Mutating an antibody Fv against a Geobacter DUF1737 domain-containing protein

Target sequence: MYRTILCSTGNPDHGQYVAVSPSAVAKVKSIEDAVTACREYISEWDLGGGNWCGDAGKVFLSDKLVARIAYNGKVLQEQ

Starting Fv, with VH and VL each numbered sequentially: VH: QVQLQESGPGLVAPSQSLSITCTVSGFSLTSSVVNWVRQPPGKGLEWLGMILFNGGTTYNSALKSRLSISKDNSKSQVFLKMNSLHTDDTARYYCARLLLLWLDYWGQGTTLTVSS VL: DIVLTQSPASLSASVGETVTITCRASGNLSLRLAWYQQKQGKSPQLLVYYISTLEDGVPSRFSGSGSGTQYSLKINSLQPEDFGSYYCQHLRNQVVTFGGGTKLEIK

Predicted structure:
Amino acid sequence: MYRTILCSTGNPDHGQYVAVSPSAVAKVKSIEDAVTACREYISEWDLGGGNWCGDAGKVFLSDKLVARIAYNGKVLQEQ
Amino acid sequence: QVQLQESGPGLVAPSQSLSITCTVSGFSLTSSVVNWVRQPPGKGLEWLGMILFNGGTTYNSALKSRLSISKDNSKSQVFLKMNSLHTDDTARYYCARLLLLWLDYWGQGTTLTVSS
Amino acid sequence: DIVLTQSPASLSASVGETVTITCRASGNLSLRLAWYQQKQGKSPQLLVYYISTLEDGVPSRFSGSGSGTQYSLKINSLQPEDFGSYYCQHLRNQVVTFGGGTKLEIK
């Protein structure tokens, strides 16, 4: 079971200095489902790329970081 | 370890106001969203509203004029107030945590009876 | 706001049977559909999310499917613990909508 971090960072360019969405951890069965969770979260909270920083989109398997989901949904493999 | 628990008055007369408290543990209200849902006896679930991590609220449009949701982050409590009660407001009232788009943890609910 | 219409409203079935419950939406839900199970006298519990993903601990005899405006929950080989009520749910723009529910009773 994968865990995907869903959170946001405030974007000072838009007057936001704290998170603009509630934090969550999505438990999913695949990296494809992690991408889905990130896309739906970004859409629901109307996040911009400047809000998708820090821990946002990190994907863990058995507590190891294995990937990160970019704002555009691209999977960035962990090395 | 995530837990939500509702407490309320049980029995209230028509035209009075309801106040129900949801006490949470195992998560922080400063980073989470809590919803209120009710269920009349033998009927389905009716969403009432939610309160966001930042204190913003949304309500069921049909009930919005009578509802108020607030919270106290330091006490881990969310409050539901409903004015101008009628017997149709008799129901079990639940609070539930929103995870992403879903209600993953629910309280046991507390029963409100509105009786003349 | 999206309206969710469940059918049937009630259903009687025997242990070992396979049943299907449907949820019809007034508009396209994308992936934003969940199913909840509520056993008699208990709180609802999340069962399926993202149309077809099972919550932890949910038996594989449950399966969700659908797209657009038509969605289904299928229960293969019913067990005694599966009887209760089932609700579909959608969320968009911070508004939660439930279907009217389906009561599944032992025959």

Nothing here has been tested at the bench, so all structures and effects on binding are model predictions.

1. VH S31F + VL R32Y + VL Y49F is predicted to be deleterious relative to the starting design. VL Arg32, in CDR-L1, forms salt bridges with target Glu40 and Glu44 and a hydrogen bond to target Ser43, while VH Ser31 and VL Tyr49 only graze the target. The mutant cannot be placed reliably. Removing a positive charge beside an acidic helix is a plausible cause, though the mutations are not separated.

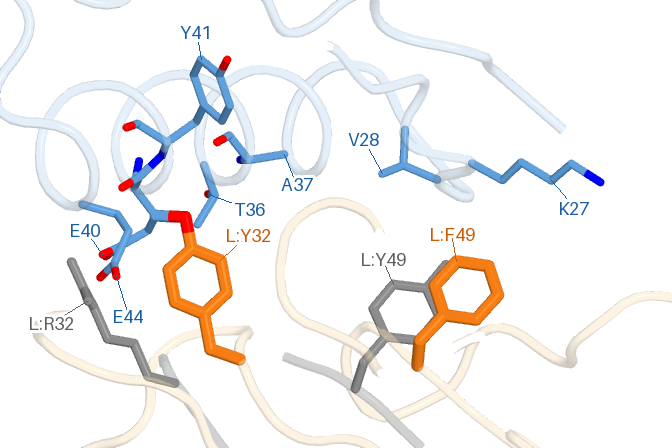
VL R32Y and Y49F near target Lys27, Glu40 and Glu44, with old side chains gray, new ones orange and target residues blue. Throughout, dashed lines are the polar contacts of just the one model drawn; the description keeps to bonds found in a majority of the models.

2. VH L52F + VL N93T ranks lower than the starting design. VH Leu52, in CDR-H2, rests against target Trp45, and VL Asn93, in CDR-L3, hydrogen-bonds through its backbone to target Glu44. A bulkier ring or a branched threonine could disturb this end of the helix, but the mutant's pose is too uncertain to say.

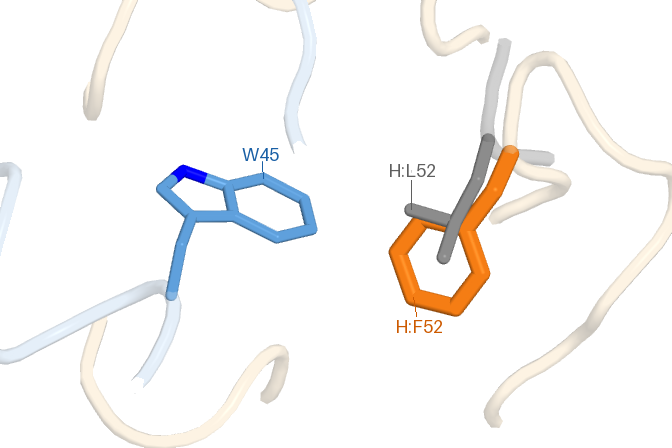
VH L52F beside target Trp45.

3. VH S32L is predicted to be neutral and is not kept. The CDR-H1 serine has no persistent contact, and leucine just reaches target loop residues Pro22 and Ser23. Meanwhile, VH Leu101 loses its packing against target Glu44.

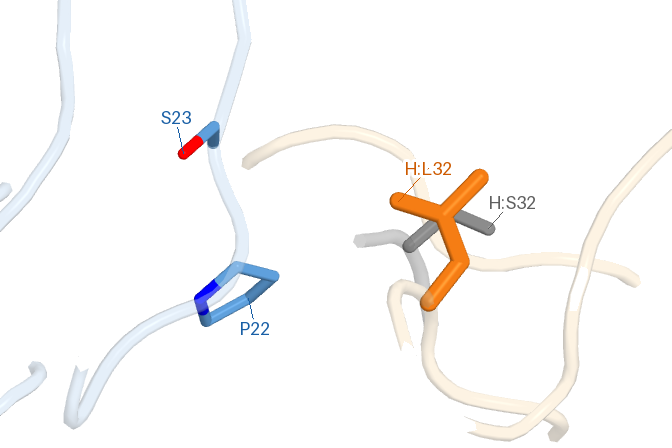
VH S32L with target Pro22 and Ser23.

4. With VH S31N, predicted affinity is essentially unchanged. Asparagine, like serine, only brushes target Pro22 and Ser23, so this looks like an exchange of small polar groups at the rim. The starting design remains the running best.

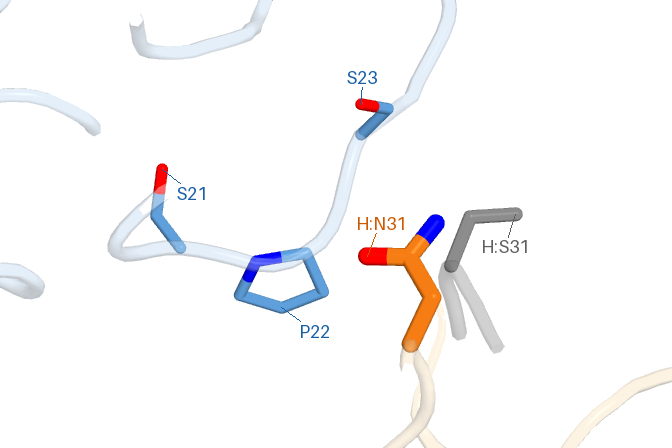
VH S31N with target Ser21, Pro22 and Ser23.

5. VH L99Q + VL R92Y ranks about level with the running best and is set aside. In CDR-H3, VH Gln99 keeps leucine's contact with target Ala24 and adds a hydrogen bond to the backbone of target Val25. VL Tyr92 stays as marginal to target Glu44 as arginine was. The added bond brings no evident net gain.

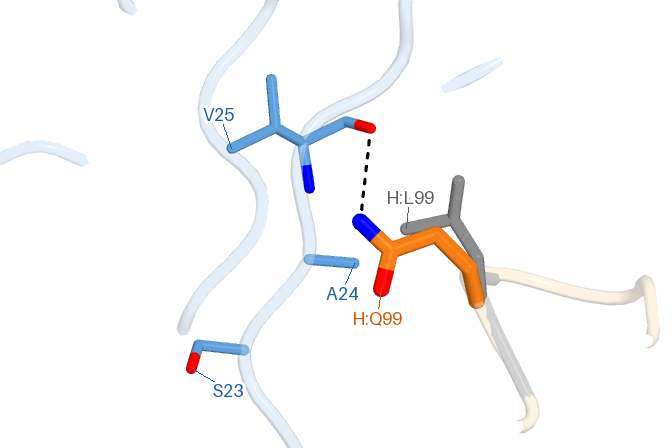
VH L99Q with target Ser23, Ala24 and Val25.

6. VL S52Y is predicted to stabilize the complex greatly and becomes the running best. The CDR-L2 serine hardly reaches target Lys29. Tyrosine lies against target Met1, Val28 and Lys29, and hydrogen-bonds to both the Lys29 backbone and Asp33. Its ring and hydroxyl seem well matched to a site that offers nonpolar surface next to polar partners. Elsewhere, VL Leu31 gains contact with target Ala37, and VL Arg92 forms a salt bridge with target Glu40.

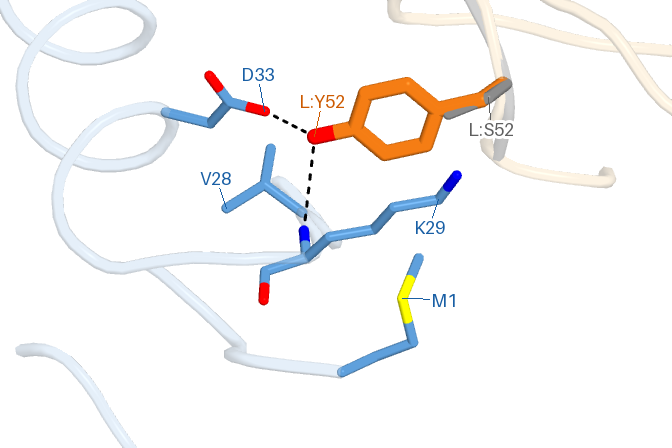
VL S52Y with target Met1, Val28, Lys29 and Asp33, the old binder overlaid on the new pose.

7. Predicted affinity increases with VL S30G + VL Q94R, and both mutations are carried forward. VL Gly30 gives up serine's hydrogen bond and packing with target Glu40, while neighboring VL Leu31 gains a backbone hydrogen bond to that glutamate. VL Arg94 retains glutamine's backbone bond to target Glu44. Other contacts go, including the salt bridge of VL Arg92, so the contacts do not clearly explain the gain. A more flexible CDR-L1 or extra positive charge near the acidic helix may contribute.

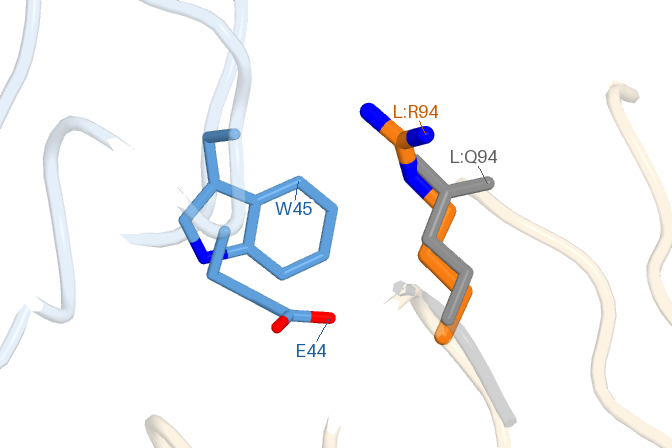
VL Q94R with target Glu44 and Trp45.

8. VH F53V + VL L91K is predicted to destabilize the complex and is dropped. VH Phe53, in CDR-H2, covers target Val20, Ser21 and Pro22, whereas the shorter valine makes no lasting contact. VH Leu52 also loses target Trp45. In CDR-L3, VL Lys91 replaces leucine's packing against target Glu44 with a salt bridge, which apparently does not make up for the lost packing.

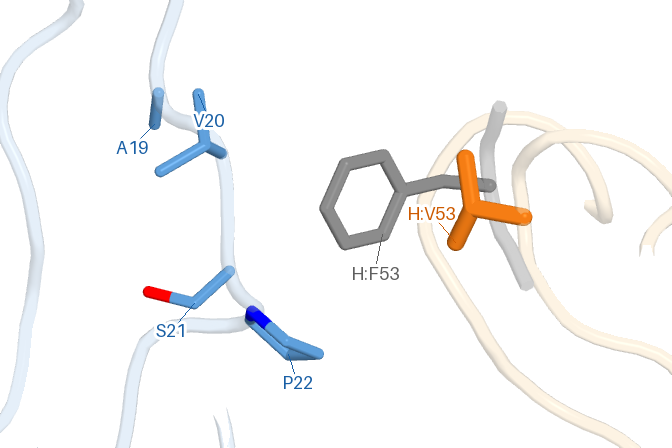
VH F53V with target Ala19, Val20, Ser21 and Pro22.

9. VL L29P leaves the ranking about the same, and the running best stands. Leucine and proline alike make only glancing contact with target Glu40. In CDR-L2, VL Thr53 gains packing and VL Asp56 a salt bridge with target Lys27, without a net predicted benefit.

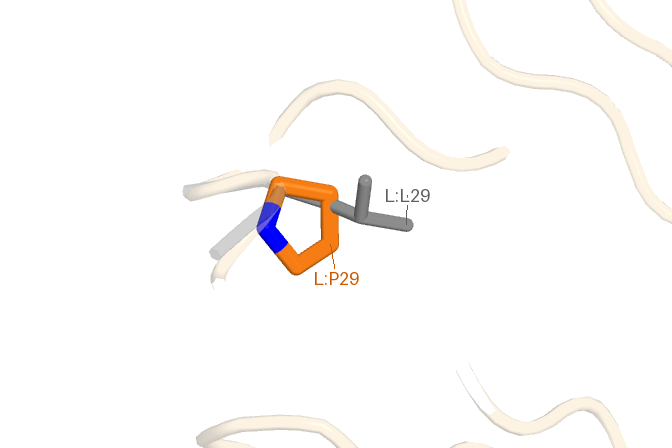
VL L29P, with no target residue near enough to be drawn.

10. VL L31N + VL Y49D is predicted to be strongly deleterious. VL Leu31 sits against target Asp33, Thr36 and Ala37 on the helix, while framework residue VL Tyr49 only skims target Lys27. No dependable pose emerges for the mutant. Asparagine may suit the leucine's snug site poorly, and aspartate may unsettle the framework beside CDR-L2, but their effects cannot be told apart.

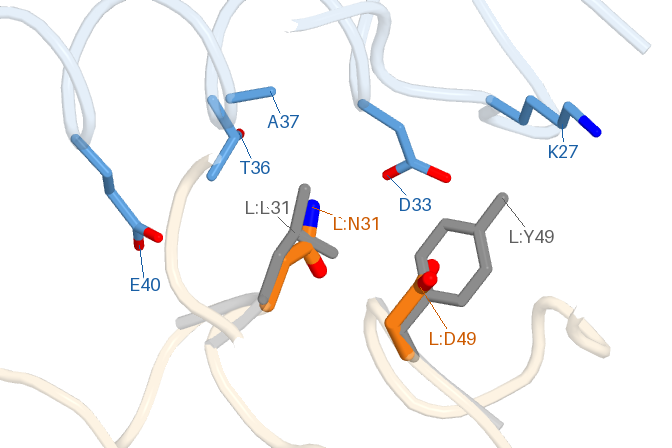
VL L31N and Y49D with target Lys27, Asp33, Thr36, Ala37 and Glu40.

11. VH L52Y + VL R32N + VL Y52A ranks far lower than the running best. It alters the leucine against target Trp45, removes the arginine paired with target Glu40, and cuts the tyrosine between target Met1 and Asp33 down to a methyl group. The binding geometry becomes uncertain, and any of these changes could contribute.

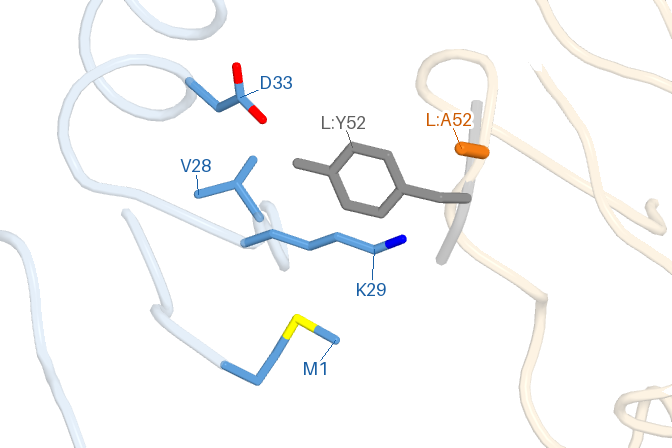
VL Y52A with target Met1, Val28, Lys29 and Asp33.

12. VL I51V + VL R94K is predicted to be neutral and is not adopted. Neither residue at VL 51 engages the target steadily. VL Lys94 preserves the positive charge and the backbone bond to target Glu44, adding a hydrogen bond to that residue's backbone and packing against target Trp45. Either basic residue seems acceptable here.

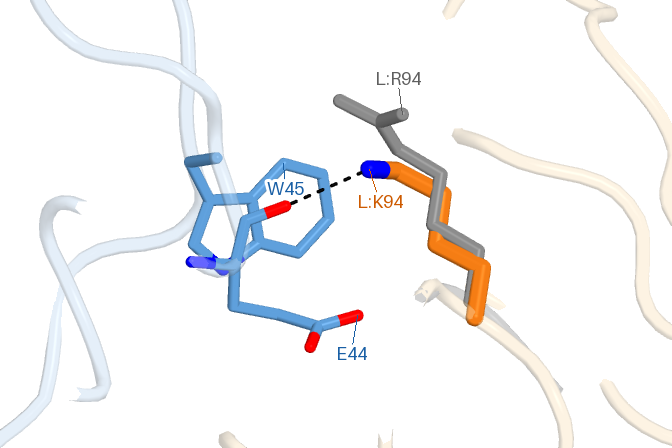
VL R94K with target Glu44 and Trp45.

13. Predicted affinity decreases sharply with VL Y50M. In the running best, this CDR-L2 tyrosine spans target Ala26 and Val28 on the strand and Ala37 on the helix. Methionine retains only Ala26, and VL Thr53 loses target Met1. Since this is a lone mutation, it suggests that hydrophobicity is not enough, and that a broad ring is needed to bridge strand and helix.

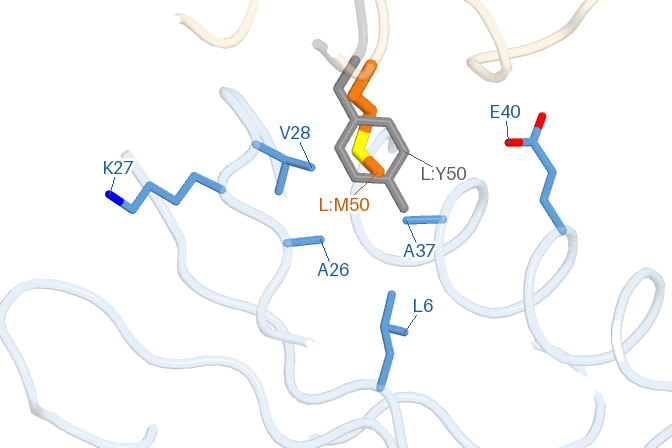
VL Y50M with target Ala26, Val28, Ala37 and their neighbors.

14. VH V33I + VL Y52R ranks lower and is discarded. VH Ile33, in CDR-H1, turns valine's slight contact with target Pro22 and Trp45 into proper packing. VL Arg52 stays against target Lys29 and forms a salt bridge with Asp33, but loses tyrosine's contacts with Met1, Val28 and the Lys29 backbone. Charge pairing probably replaces only part of what tyrosine supplies.

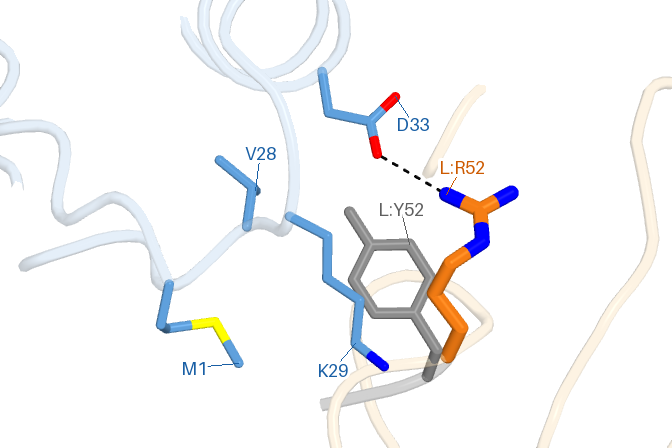
VL Y52R with target Met1, Val28, Lys29 and Asp33.

15. VL Y52W + VL R92K is predicted to destabilize the complex severely. VL Trp52 lies against target Lys29 and Asp33, but tyrosine's hydrogen bonds and its packing with target Met1 and Val28 are gone. VL Lys92, like arginine, is peripheral to target Glu44. The tryptophan is the likelier cause, which implies that an aromatic ring must also have the right shape and polar tip.

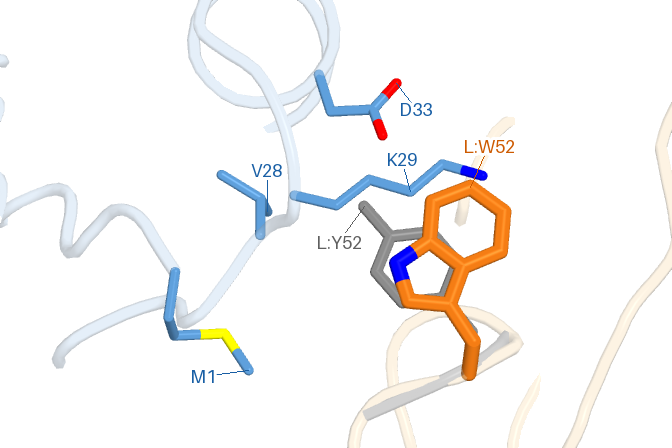
VL Y52W with target Met1, Val28, Lys29 and Asp33.

16. For VH T58S + VL Y52S, predicted affinity decreases steeply. VH 58 has no regular target contact with either side chain. Restoring serine at VL 52 leaves just a faint touch on target Lys29, and VL Thr53 loses target Met1. This mirrors mutant 6 and suggests that a hydroxyl is of little use here without the ring's reach.

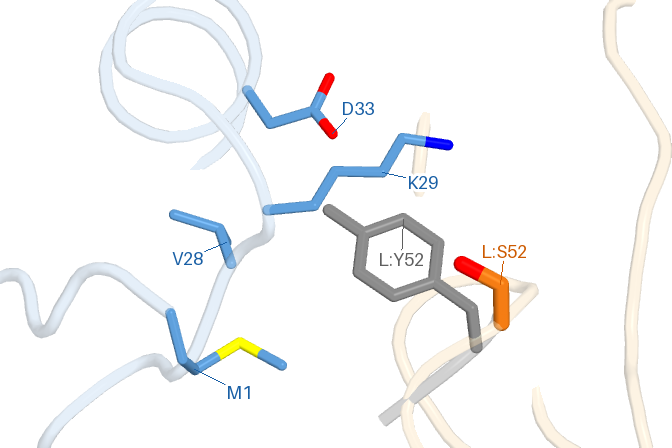
VL Y52S with target Met1, Val28, Lys29 and Asp33.

17. VL R32H + VL Y50T is predicted to be highly deleterious. VL His32 still lies against target Glu40, but a hydrogen bond replaces the salt bridge. VL Thr50 scarcely reaches target Lys27 and Val28, leaving tyrosine's bridge from strand to helix unmade. That agrees with mutant 13, although the weaker charge at VL 32 may add to the loss.

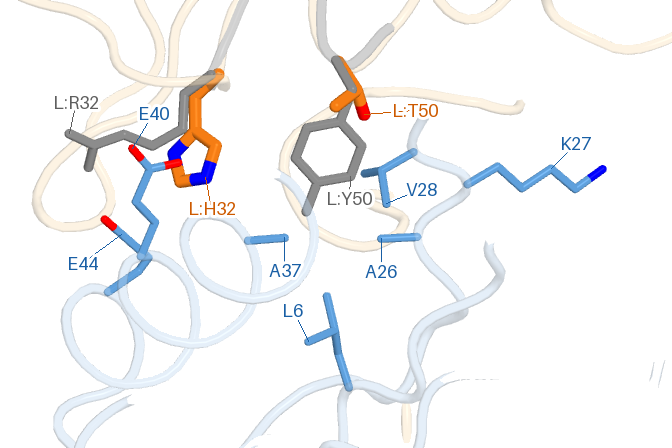
VL R32H and Y50T with target Ala26, Val28, Ala37, Glu40 and Glu44.

18. VH F53V + VH L101F + VL L91K is predicted to be beneficial and becomes the running best. As in mutant 8, VH Val53 leaves the target, VH Leu52 loses target Trp45, and VL Lys91 pairs with target Glu44. The only difference is in CDR-H3, where VH Leu101 hardly meets target Glu44 but phenylalanine lies against both Glu40 and Glu44. VH L101F therefore turns a predicted loss into a gain in this background, perhaps by covering the nonpolar stems of the glutamates.

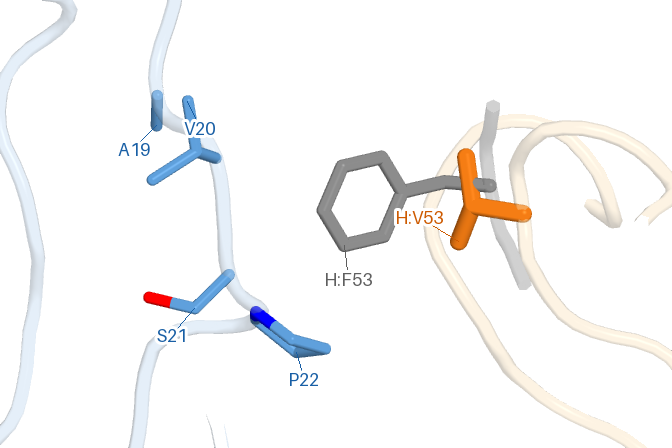
VH F53V with target Ala19, Val20, Ser21 and Pro22.

Mutant 18 is the overall best, ranking far higher than the starting design, with a confidently predicted interface. It carries VH F53V + VH L101F + VL S30G + VL S52Y + VL L91K + VL Q94R.

Final Fv: VH: QVQLQESGPGLVAPSQSLSITCTVSGFSLTSSVVNWVRQPPGKGLEWLGMILVNGGTTYNSALKSRLSISKDNSKSQVFLKMNSLHTDDTARYYCARLLLFWLDYWGQGTTLTVSS VL: DIVLTQSPASLSASVGETVTITCRASGNLGLRLAWYQQKQGKSPQLLVYYIYTLEDGVPSRFSGSGSGTQYSLKINSLQPEDFGSYYCQHKRNRVVTFGGGTKLEIK

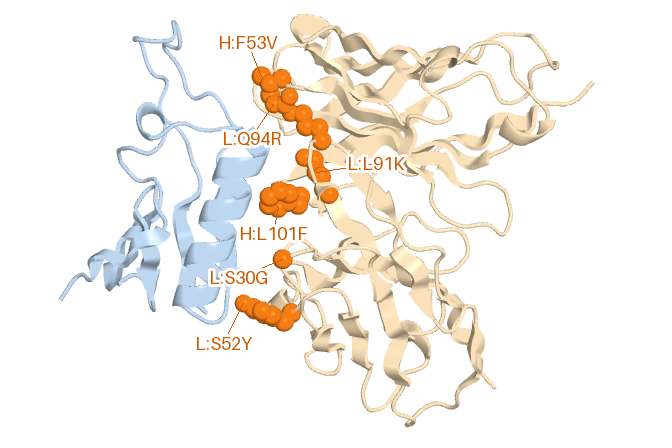
The final complex, with the target pale blue, the Fv pale orange and side chains that differ from the start as orange spheres.

The predictions favor a binder that covers the target's helix and the neighboring strand, with the clearest preferences in CDR-L2. Tyrosine at VL 50 bridges target Ala26, Val28 and Ala37. Tyrosine at VL 52 combines packing against target Met1, Val28 and Lys29 with hydrogen bonds to the Lys29 backbone and Asp33. Nonpolar side chains complete the surface: VL Leu31 against target Thr36 and Ala37, VH Leu100 against target Leu6, Ala24 and Tyr41, and VH Phe101 against target Glu40 and Glu44.

Those glutamates also take positive partners, VL Arg32 and VL Lys91 respectively, along with backbone hydrogen bonds from VL 31, 93 and 94. The separate value of each charge is less certain, since neither position is mutated alone. Rim positions such as VH 31, VH 32 and VL 29 tolerate the changes tried but gain nothing.

The predictions argue against replacing either tyrosine, even with a hydrophobic, charged or larger aromatic residue. On evidence from combined mutations only, they also disfavor a polar residue at VL 31, loss of the charge at VL 32, and trimming VH Phe53 without added packing elsewhere.